# Reshaping a nanobody against a KIB1-4 beta-propeller protein

The starting design is a 116-residue nanobody modeled against a KIB1-4 beta-propeller domain-containing protein from Brassicaceae.

Target sequence, possibly a single domain: MLDKCSMTNHLVESPCGELFFIKWYTQCIHKEDEDGDLEFIHSSTKRFMVFRQDGMSKDFCYTEDIGDLCIFLSESEAFCVKTSLYPGLKPNSIYYLGPRLGSYDLASGTNSPFLYPFDLFSEF

Starting nanobody: EVQLVESGGGLVQAGGSLRLSCAASGSLSSALVVGWYRQAPGKQRVVVASIFLERLPDYSNSVKGRFTISRDNAKNTVYLQMNSLKPEDTAVYYCWLIDLGEGAYWGQGTQVTVSS

Backbone model:
Amino acid sequence: MLDKCSMTNHLVESPCGELFFIKWYTQCIHKEDEDGDLEFIHSSTKRFMVFRQDGMSKDFCYTEDIGDLCIFLSESEAFCVKTSLYPGLKPNSIYYLGPRLGSYDLASGTNSPFLYPFDLFSEF
Amino acid sequence: EVQLVESGGGLVQAGGSLRLSCAASGSLSSALVVGWYRQAPGKQRVVVASIFLERLPDYSNSVKGRFTISRDNAKNTVYLQMNSLKPEDTAVYYCWLIDLGEGAYWGQGTQVTVSS
Repeated sequence: MLDKCSMTNHLVESPCGELFFIKWYTQCIHKEDEDGDLEFIHSSTKRFMVFRQDGMSKDFCYTEDIGDLCIFLSESEAFCVKTSLYPGLKPNSIYYLGPRLGSYDLASGTNSPFLYPFDLFSEF
Repeated sequence: EVQLVESGGGLVQAGGSLRLSCAASGSLSSALVVGWYRQAPGKQRVVVASIFLERLPDYSNSVKGRFTISRDNAKNTVYLQMNSLKPEDTAVYYCWLIDLGEGAYWGQGTQVTVSS
């Protein structure tokens, strides 16, 4: 199997006006078909890096702690909520959709893809 | 436990439109994400459209600009409006849901056939 890694960048504003820059790292999974041609199988999320903009310097500083915030990401859009508004959401986390659905704990760096009852492949 | 029932599939000519509905037996307000996937005969299952917490819709590249996902929490129903349909859209379409407890649910599907 030939694996490839890609990275996308995302900008999101918290409810309080804090600005976050997010790097989303994925690895494309391929395998050879019977003819030896590479066939795309799926992409998998490997890690996120989150950077908070400092209010004074305007620099983006790496962080593993966004407190009671929770970030939602898709390929094209992002939003951020306080977890107190949605009982059951995990704080200090990223929920991502595509290439697969899951959550990522910023403090531990643990990636937890949601269990699907079957394999799903994205056309993204 | 949530049960999902899809409807609205059928035969339509290329360029036409269909609206799929997915009725949920439980409250959609506890849903983390709802979406649609499809499977054509002999093909892999692919996600078509999804929406996080009623706020963040996302679409596959093949349907962007043609399909719209929406939800109506008062009716406990998720919709997929499919416009400008192509023969390549022919598939069984399934509704799926992940709740905040991370349970996963899906329906039995509805057939969409697009003739040229």

Numbering runs sequentially along each chain, without an antibody scheme. Every complex here is a computed model, and every binding outcome is a prediction drawn from those models.

The nanobody covers a largely hydrophobic surface. Its L32 in CDR1 and F52, L53 and L56 in CDR2 gather around target F72. In CDR3, L100 meets target L89, and E102 forms a salt bridge with target K90. Framework residues, including Y37, R45, V47 and W106, line the target's tail from P117 onward.

## D to I at position 58

Let's talk about D to I at position 58: it is predicted to help binding. The original CDR2 aspartate only grazes target S74, S76, L97 and F124, whereas isoleucine settles against S74 and L97. A nonpolar side chain probably suits the neighboring leucine better than a charge that prefers water. I58 enters the baseline, the best design so far.

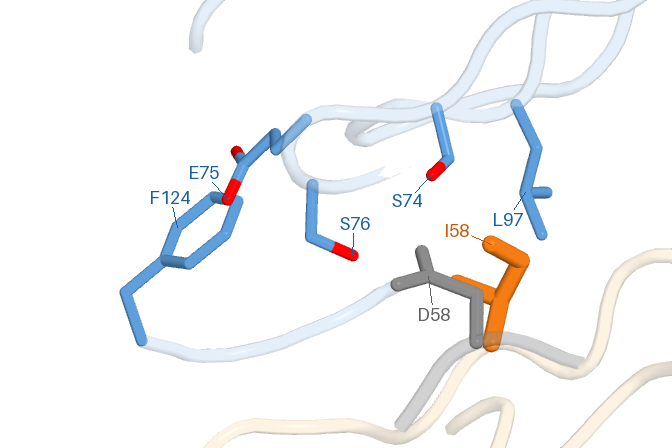
D to I at position 58, with the old side chain gray, the new one orange, and target residues including S74, L97 and F124 blue. In every panel, a dashed line is a polar contact in that particular model; the text follows the consensus of the predictions, so the two can differ.

## L to Y at position 100

L to Y at position 100 versus the baseline is roughly a tie in predicted binding. Leucine rests on target L89, while tyrosine spreads across Y86, P87, G88 and L89. Binder V47 also picks up target S122. The wider footprint brings no clear benefit, so this swap is dropped.

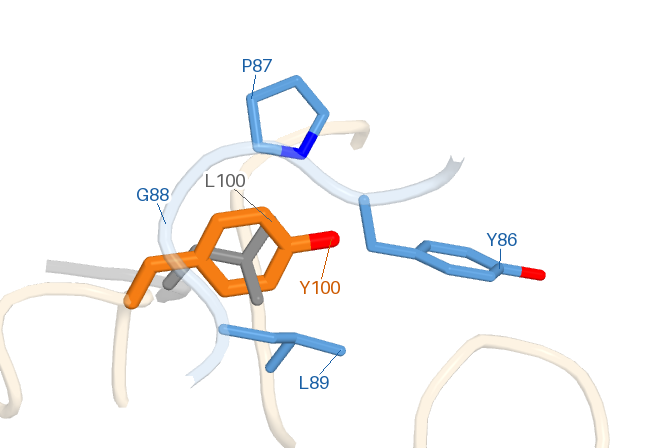
L to Y at position 100, beside target Y86, P87, G88 and L89.

## L to M at position 100

Against the target, L to M at position 100 makes for a better predicted binder. Methionine keeps target L89 and adds Y86 and G88. Tyrosine reaches these too, so reach alone cannot explain the gain; a slender, flexible chain may fit this loop more comfortably. M100 is carried forward.

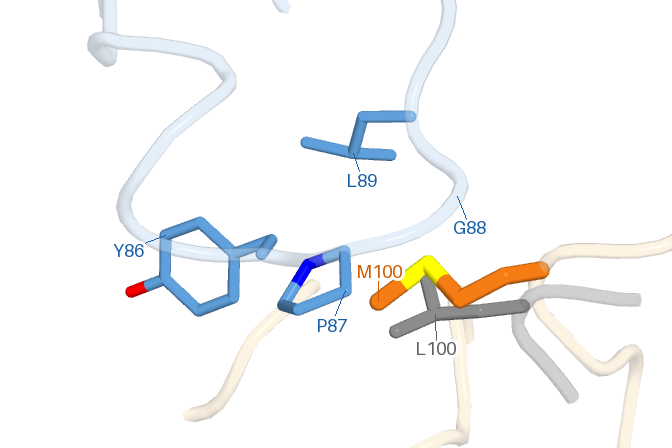
L to M at position 100, beside target Y86, P87, G88 and L89.

## P to D at position 57

Under P to D at position 57, modeled binding is essentially unaffected. Neither residue makes lasting contact with the target, which may be why this CDR2 position tolerates a charge. Binder F52 slips off target F72 without evident cost. The baseline keeps proline.

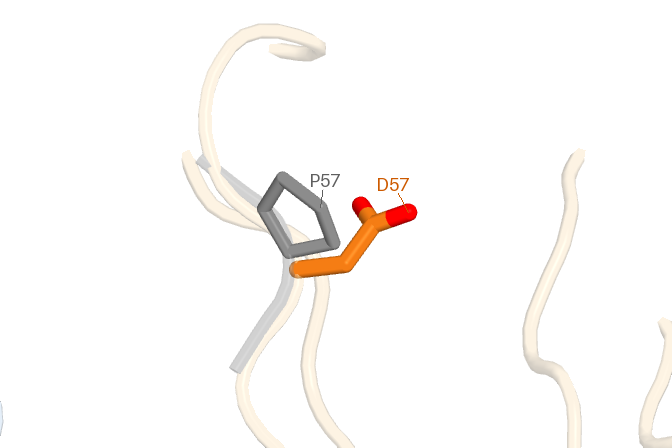
P to D at position 57, with no target residue near enough to draw.

## F to A at position 52 and M to L at position 100

With F to A at position 52 and M to L at position 100 together, predicted binding goes down. The F52 ring lies among target F72, F79, L97 and L101, and alanine retains only F72. Leucine at 100 holds target G88 and L89 but loses Y86. Removing the ring plausibly leaves a hydrophobic gap, but this step also undoes an earlier gain, so the cost cannot be assigned to either swap alone. Neither is kept.

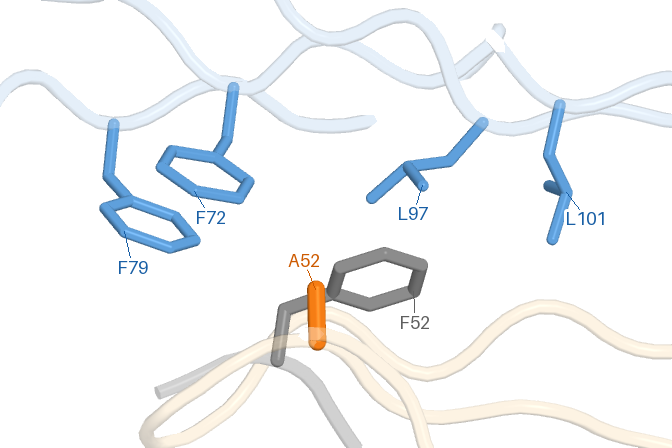
F to A at position 52, among target F72, F79, L97 and L101.

## I to T at position 98

Consider I to T at position 98: it makes little difference to computed binding. Isoleucine touches target F114, while the smaller, more polar threonine touches L101. Binder L32 and V33 also gain target L101, and binder F52 gains target Y95, but binder V47 loses target L120. These shifts may cancel out. I98 stays.

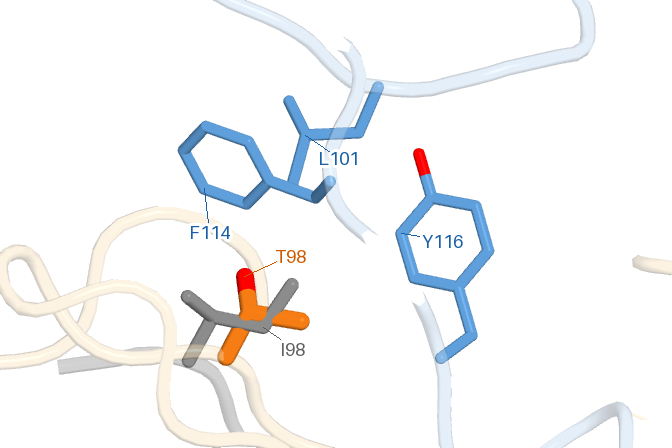
I to T at position 98, near target L101, F114 and Y116.

## V to A at position 33

Comparing V to A at position 33 with the baseline, the predicted advantage goes to the baseline. There, this CDR1 valine just brushes target L101, and alanine has no consistent contact. So small a difference hardly explains the loss, though valine might also support nearby binder side chains. The swap is discarded.

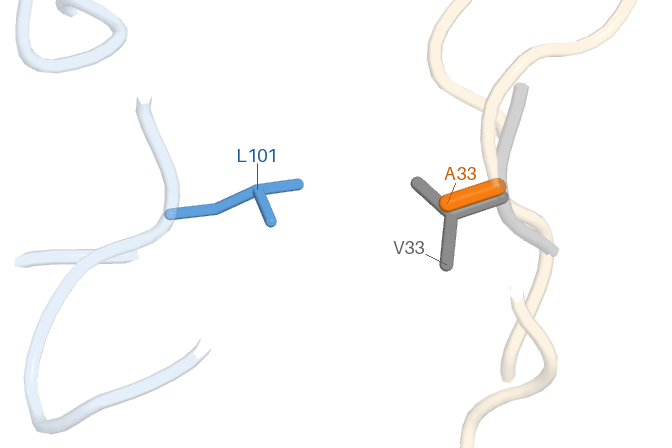
V to A at position 33, near target L101.

## A to W at position 104

A to W at position 104 makes for a better binder in the model. Alanine meets only target Y116. Tryptophan lies against both Y116 and P117 and hydrogen-bonds to the backbone of target L115, while binder V46 gains target F121. The indole offers a broad face and a hydrogen-bond donor, a pairing that seems to suit this loop. W104 joins the baseline.

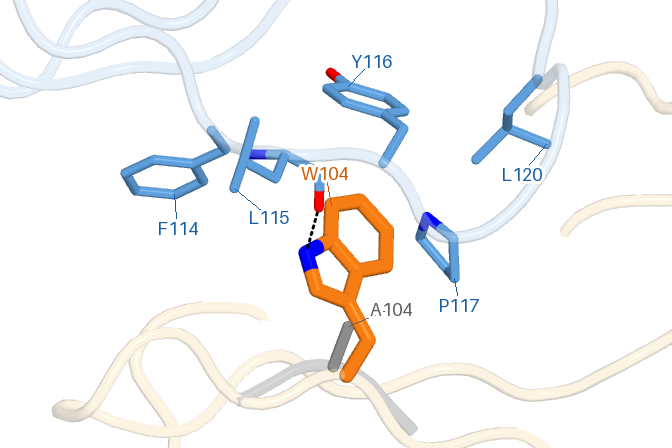
A to W at position 104, alongside target L115, Y116 and P117.

## L to R at position 53

Under L to R at position 53, binding is predicted to be worse. Leucine nestles among target F72, F79 and Y86. Arginine keeps Y86, reaches L89 and hydrogen-bonds to the P87 backbone, but leaves both phenylalanines. Binder L56 gains target F72, while binder M100 loses target Y86. The new bond apparently cannot replace leucine's fit in the aromatic cluster, and L53 stays.

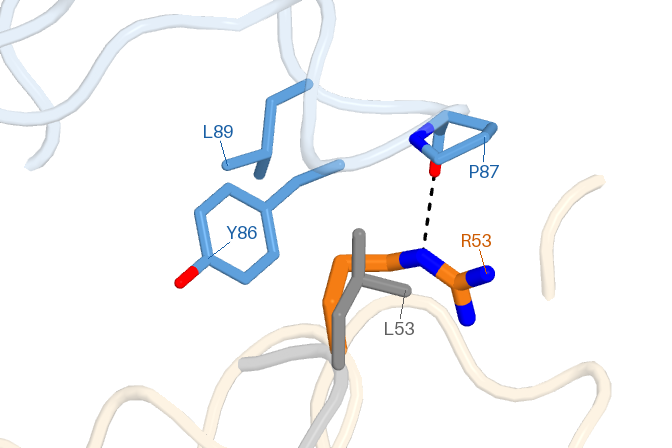
L to R at position 53, with the old binder overlaid on the new pose, near target Y86, P87 and L89.

## W to M at position 104

What happens to modeled binding with W to M at position 104 is that it goes down. Methionine touches target Y116 and L120 but gives up P117 and the hydrogen bond to L115. Binder W96 gains target L120 and F121, yet binder R45 and V47 lose their backbone bonds to target F121. Hydrophobicity alone seems insufficient here, so the baseline retains tryptophan.

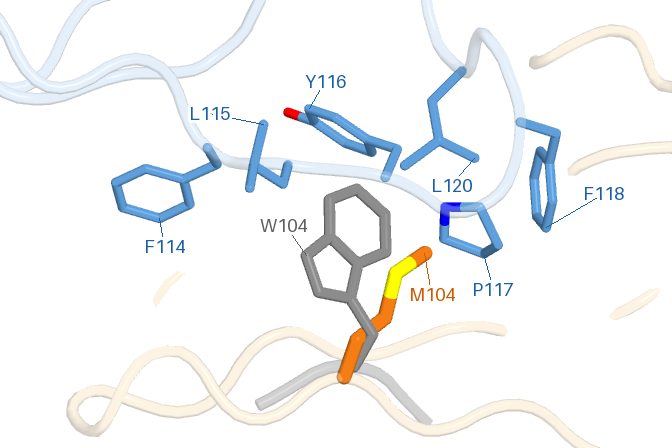
W to M at position 104, alongside target L115, Y116, P117 and L120.

## E to D at position 102

Let's look at E to D at position 102: it is expected to hurt binding. Glutamate pairs with target K90 and leans on F114. Aspartate loses the salt bridge and only skims F114. Binder W104 also loses its bond to target L115, though it gains L120. The charge is unchanged, so the likely problem is a side chain one carbon too short. The swap is not kept.

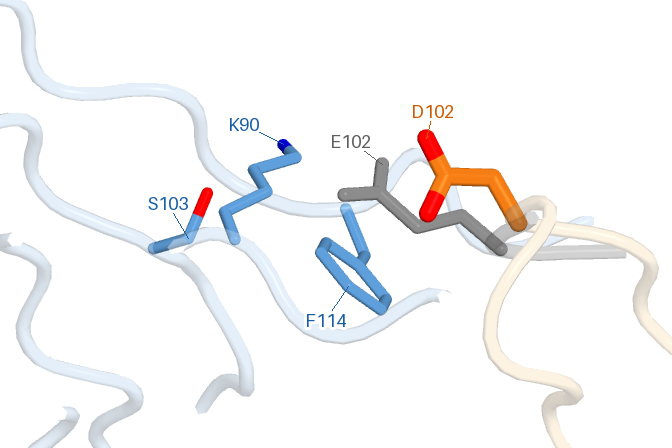
E to D at position 102, near target K90, S103 and F114.

## E to A at position 102

E to A at position 102 versus the baseline: the prediction favors the baseline. Alanine still touches target F114 but cannot pair with K90. Elsewhere, binder W104 gains target L120 and binder V46 loses target F121. This suggests that touching F114 is not enough without the salt bridge. E102 remains.

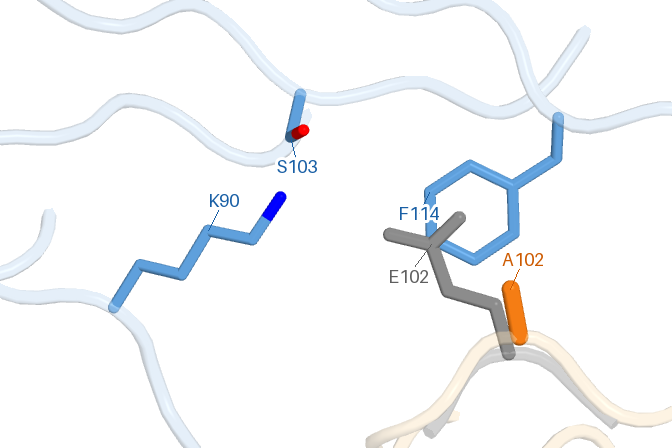
E to A at position 102, near target K90, S103 and F114.

## W to P at position 104

Against the target, W to P at position 104 makes for a far worse predicted binder. Tryptophan's packing and hydrogen bond give way to glancing contact with target L115 and Y116. Binder E102 also loses target K90 and F114, and binder Y37 loses target L120. Proline restricts the backbone and may distort CDR3, which would explain damage beyond the missing ring. W104 stays.

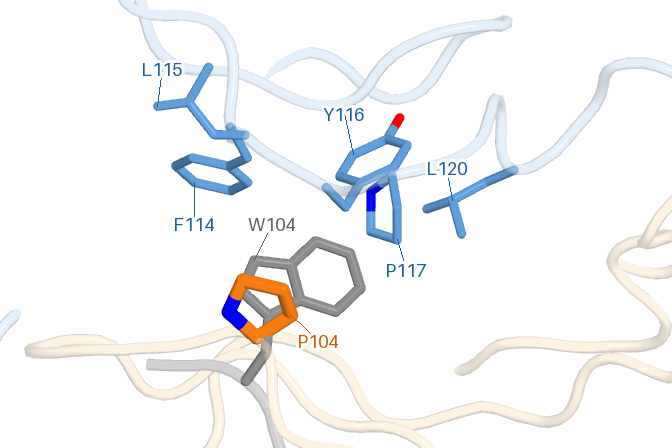
W to P at position 104, alongside target F114, L115, Y116 and P117.

## V to M at position 33 and L to M at position 56

Under V to M at position 33 plus L to M at position 56, computed binding is better. In this baseline V33 has no stable target contact, whereas M33 reaches target L101. Binder L56 touches target E77 and F79, and M56 extends that to F72, L73 and S74. Binder F52 also gains target Y96, and binder N61 forms a backbone hydrogen bond with target E123.

The longer chains may fill spare room at the interface, although this step cannot separate their contributions. Both are carried forward.

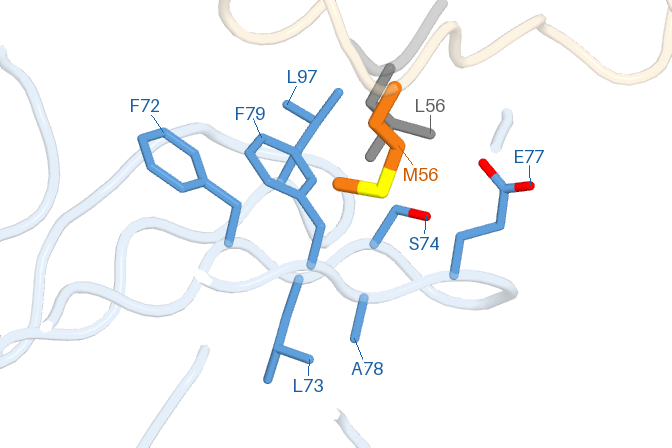
L to M at position 56, among target F72, L73, S74, E77 and F79.

## G to R at position 101 and G to K at position 103

With G to R at position 101 and G to K at position 103, predicted binding more or less stays put. Neither CDR3 position holds on to the target before or after, so the new charges probably face solvent. Small shifts elsewhere, such as binder S60 gaining target E123 as binder N61 loses it, bring no net benefit. The baseline keeps both glycines.

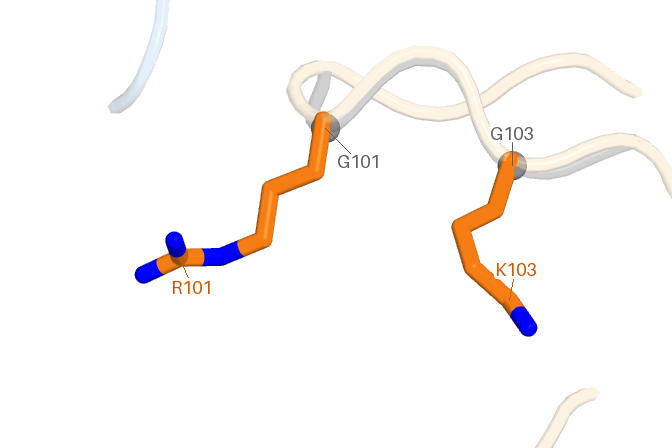
G to R at position 101 and G to K at position 103, with no target residue near enough to draw.

## E to K at position 102

Let's talk about E to K at position 102: it hurts binding in the model. Lysine preserves contact with target F114 but replaces the salt bridge with a like charge near target K90. Binder R45 and V47 also lose their backbone bonds to target F121, despite new packing around it. As with aspartate and alanine, the missing charge pair is the likely cause. E102 is retained.

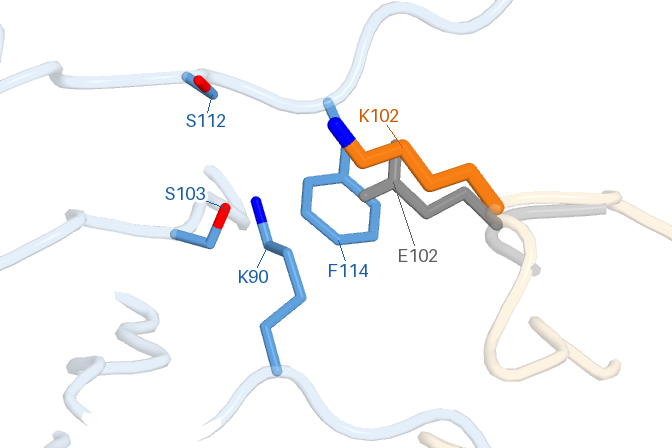
E to K at position 102, near target K90, S103, S112 and F114.

## L to Y at position 53

Set L to Y at position 53 against the baseline, and the baseline has a large predicted advantage. Tyrosine keeps leucine's contacts with target F72, F79 and Y86, adds V81 and hydrogen-bonds to Y86. However, binder F52 loses target F79, and binder M56 loses target F72 and L73. The bulky ring may displace its CDR2 neighbors, though with gains elsewhere the contacts do not fully explain so large a drop. L53 stays.

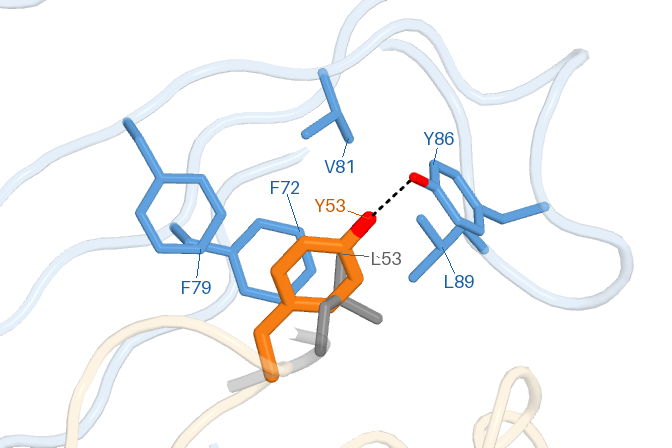
L to Y at position 53, among target F72, F79, V81, Y86 and L89.

## The resulting design

The best design overall: EVQLVESGGGLVQAGGSLRLSCAASGSLSSALMVGWYRQAPGKQRVVVASIFLERMPIYSNSVKGRFTISRDNAKNTVYLQMNSLKPEDTAVYYCWLIDMGEGWYWGQGTQVTVSS

It carries V to M at position 33, L to M at position 56, D to I at position 58, L to M at position 100 and A to W at position 104. It is predicted to bind far better than the starting nanobody, and its interface is modeled with confidence.

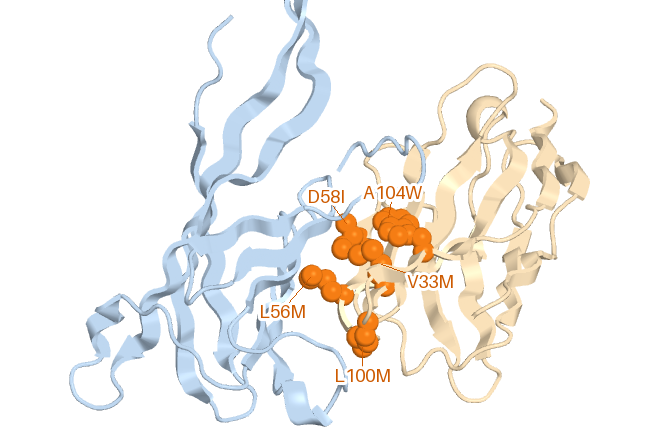
The whole final complex, with the target pale blue, the binder pale orange, and side chains that differ from the start as orange spheres.

## What this target wants from a binder

The predictions favor well-fitted nonpolar side chains over the target strands bearing F72, F79, L97 and L101. On the binder, that means leucine at 53, isoleucine at 58 and, on evidence from paired swaps only, phenylalanine at 52 and methionines at 33 and 56.

In CDR3, they favor flexible methionine at 100 beside target L89, glutamate at 102 with the charge and length to reach target K90, and tryptophan at 104 along target L115 to P117. The backbone bonds from binder R45 and V47 to target F121 also appear worth preserving.

The models argue against arginine or tyrosine at binder position 53, alanine at 33, shortening E102 or changing its charge, and replacing W104, especially with proline. The swaps tried at 57, 98, 101 and 103 offer no clear predicted gain. Added contacts do not guarantee one either, so judge each side chain by its own fit and by what happens to its neighbors.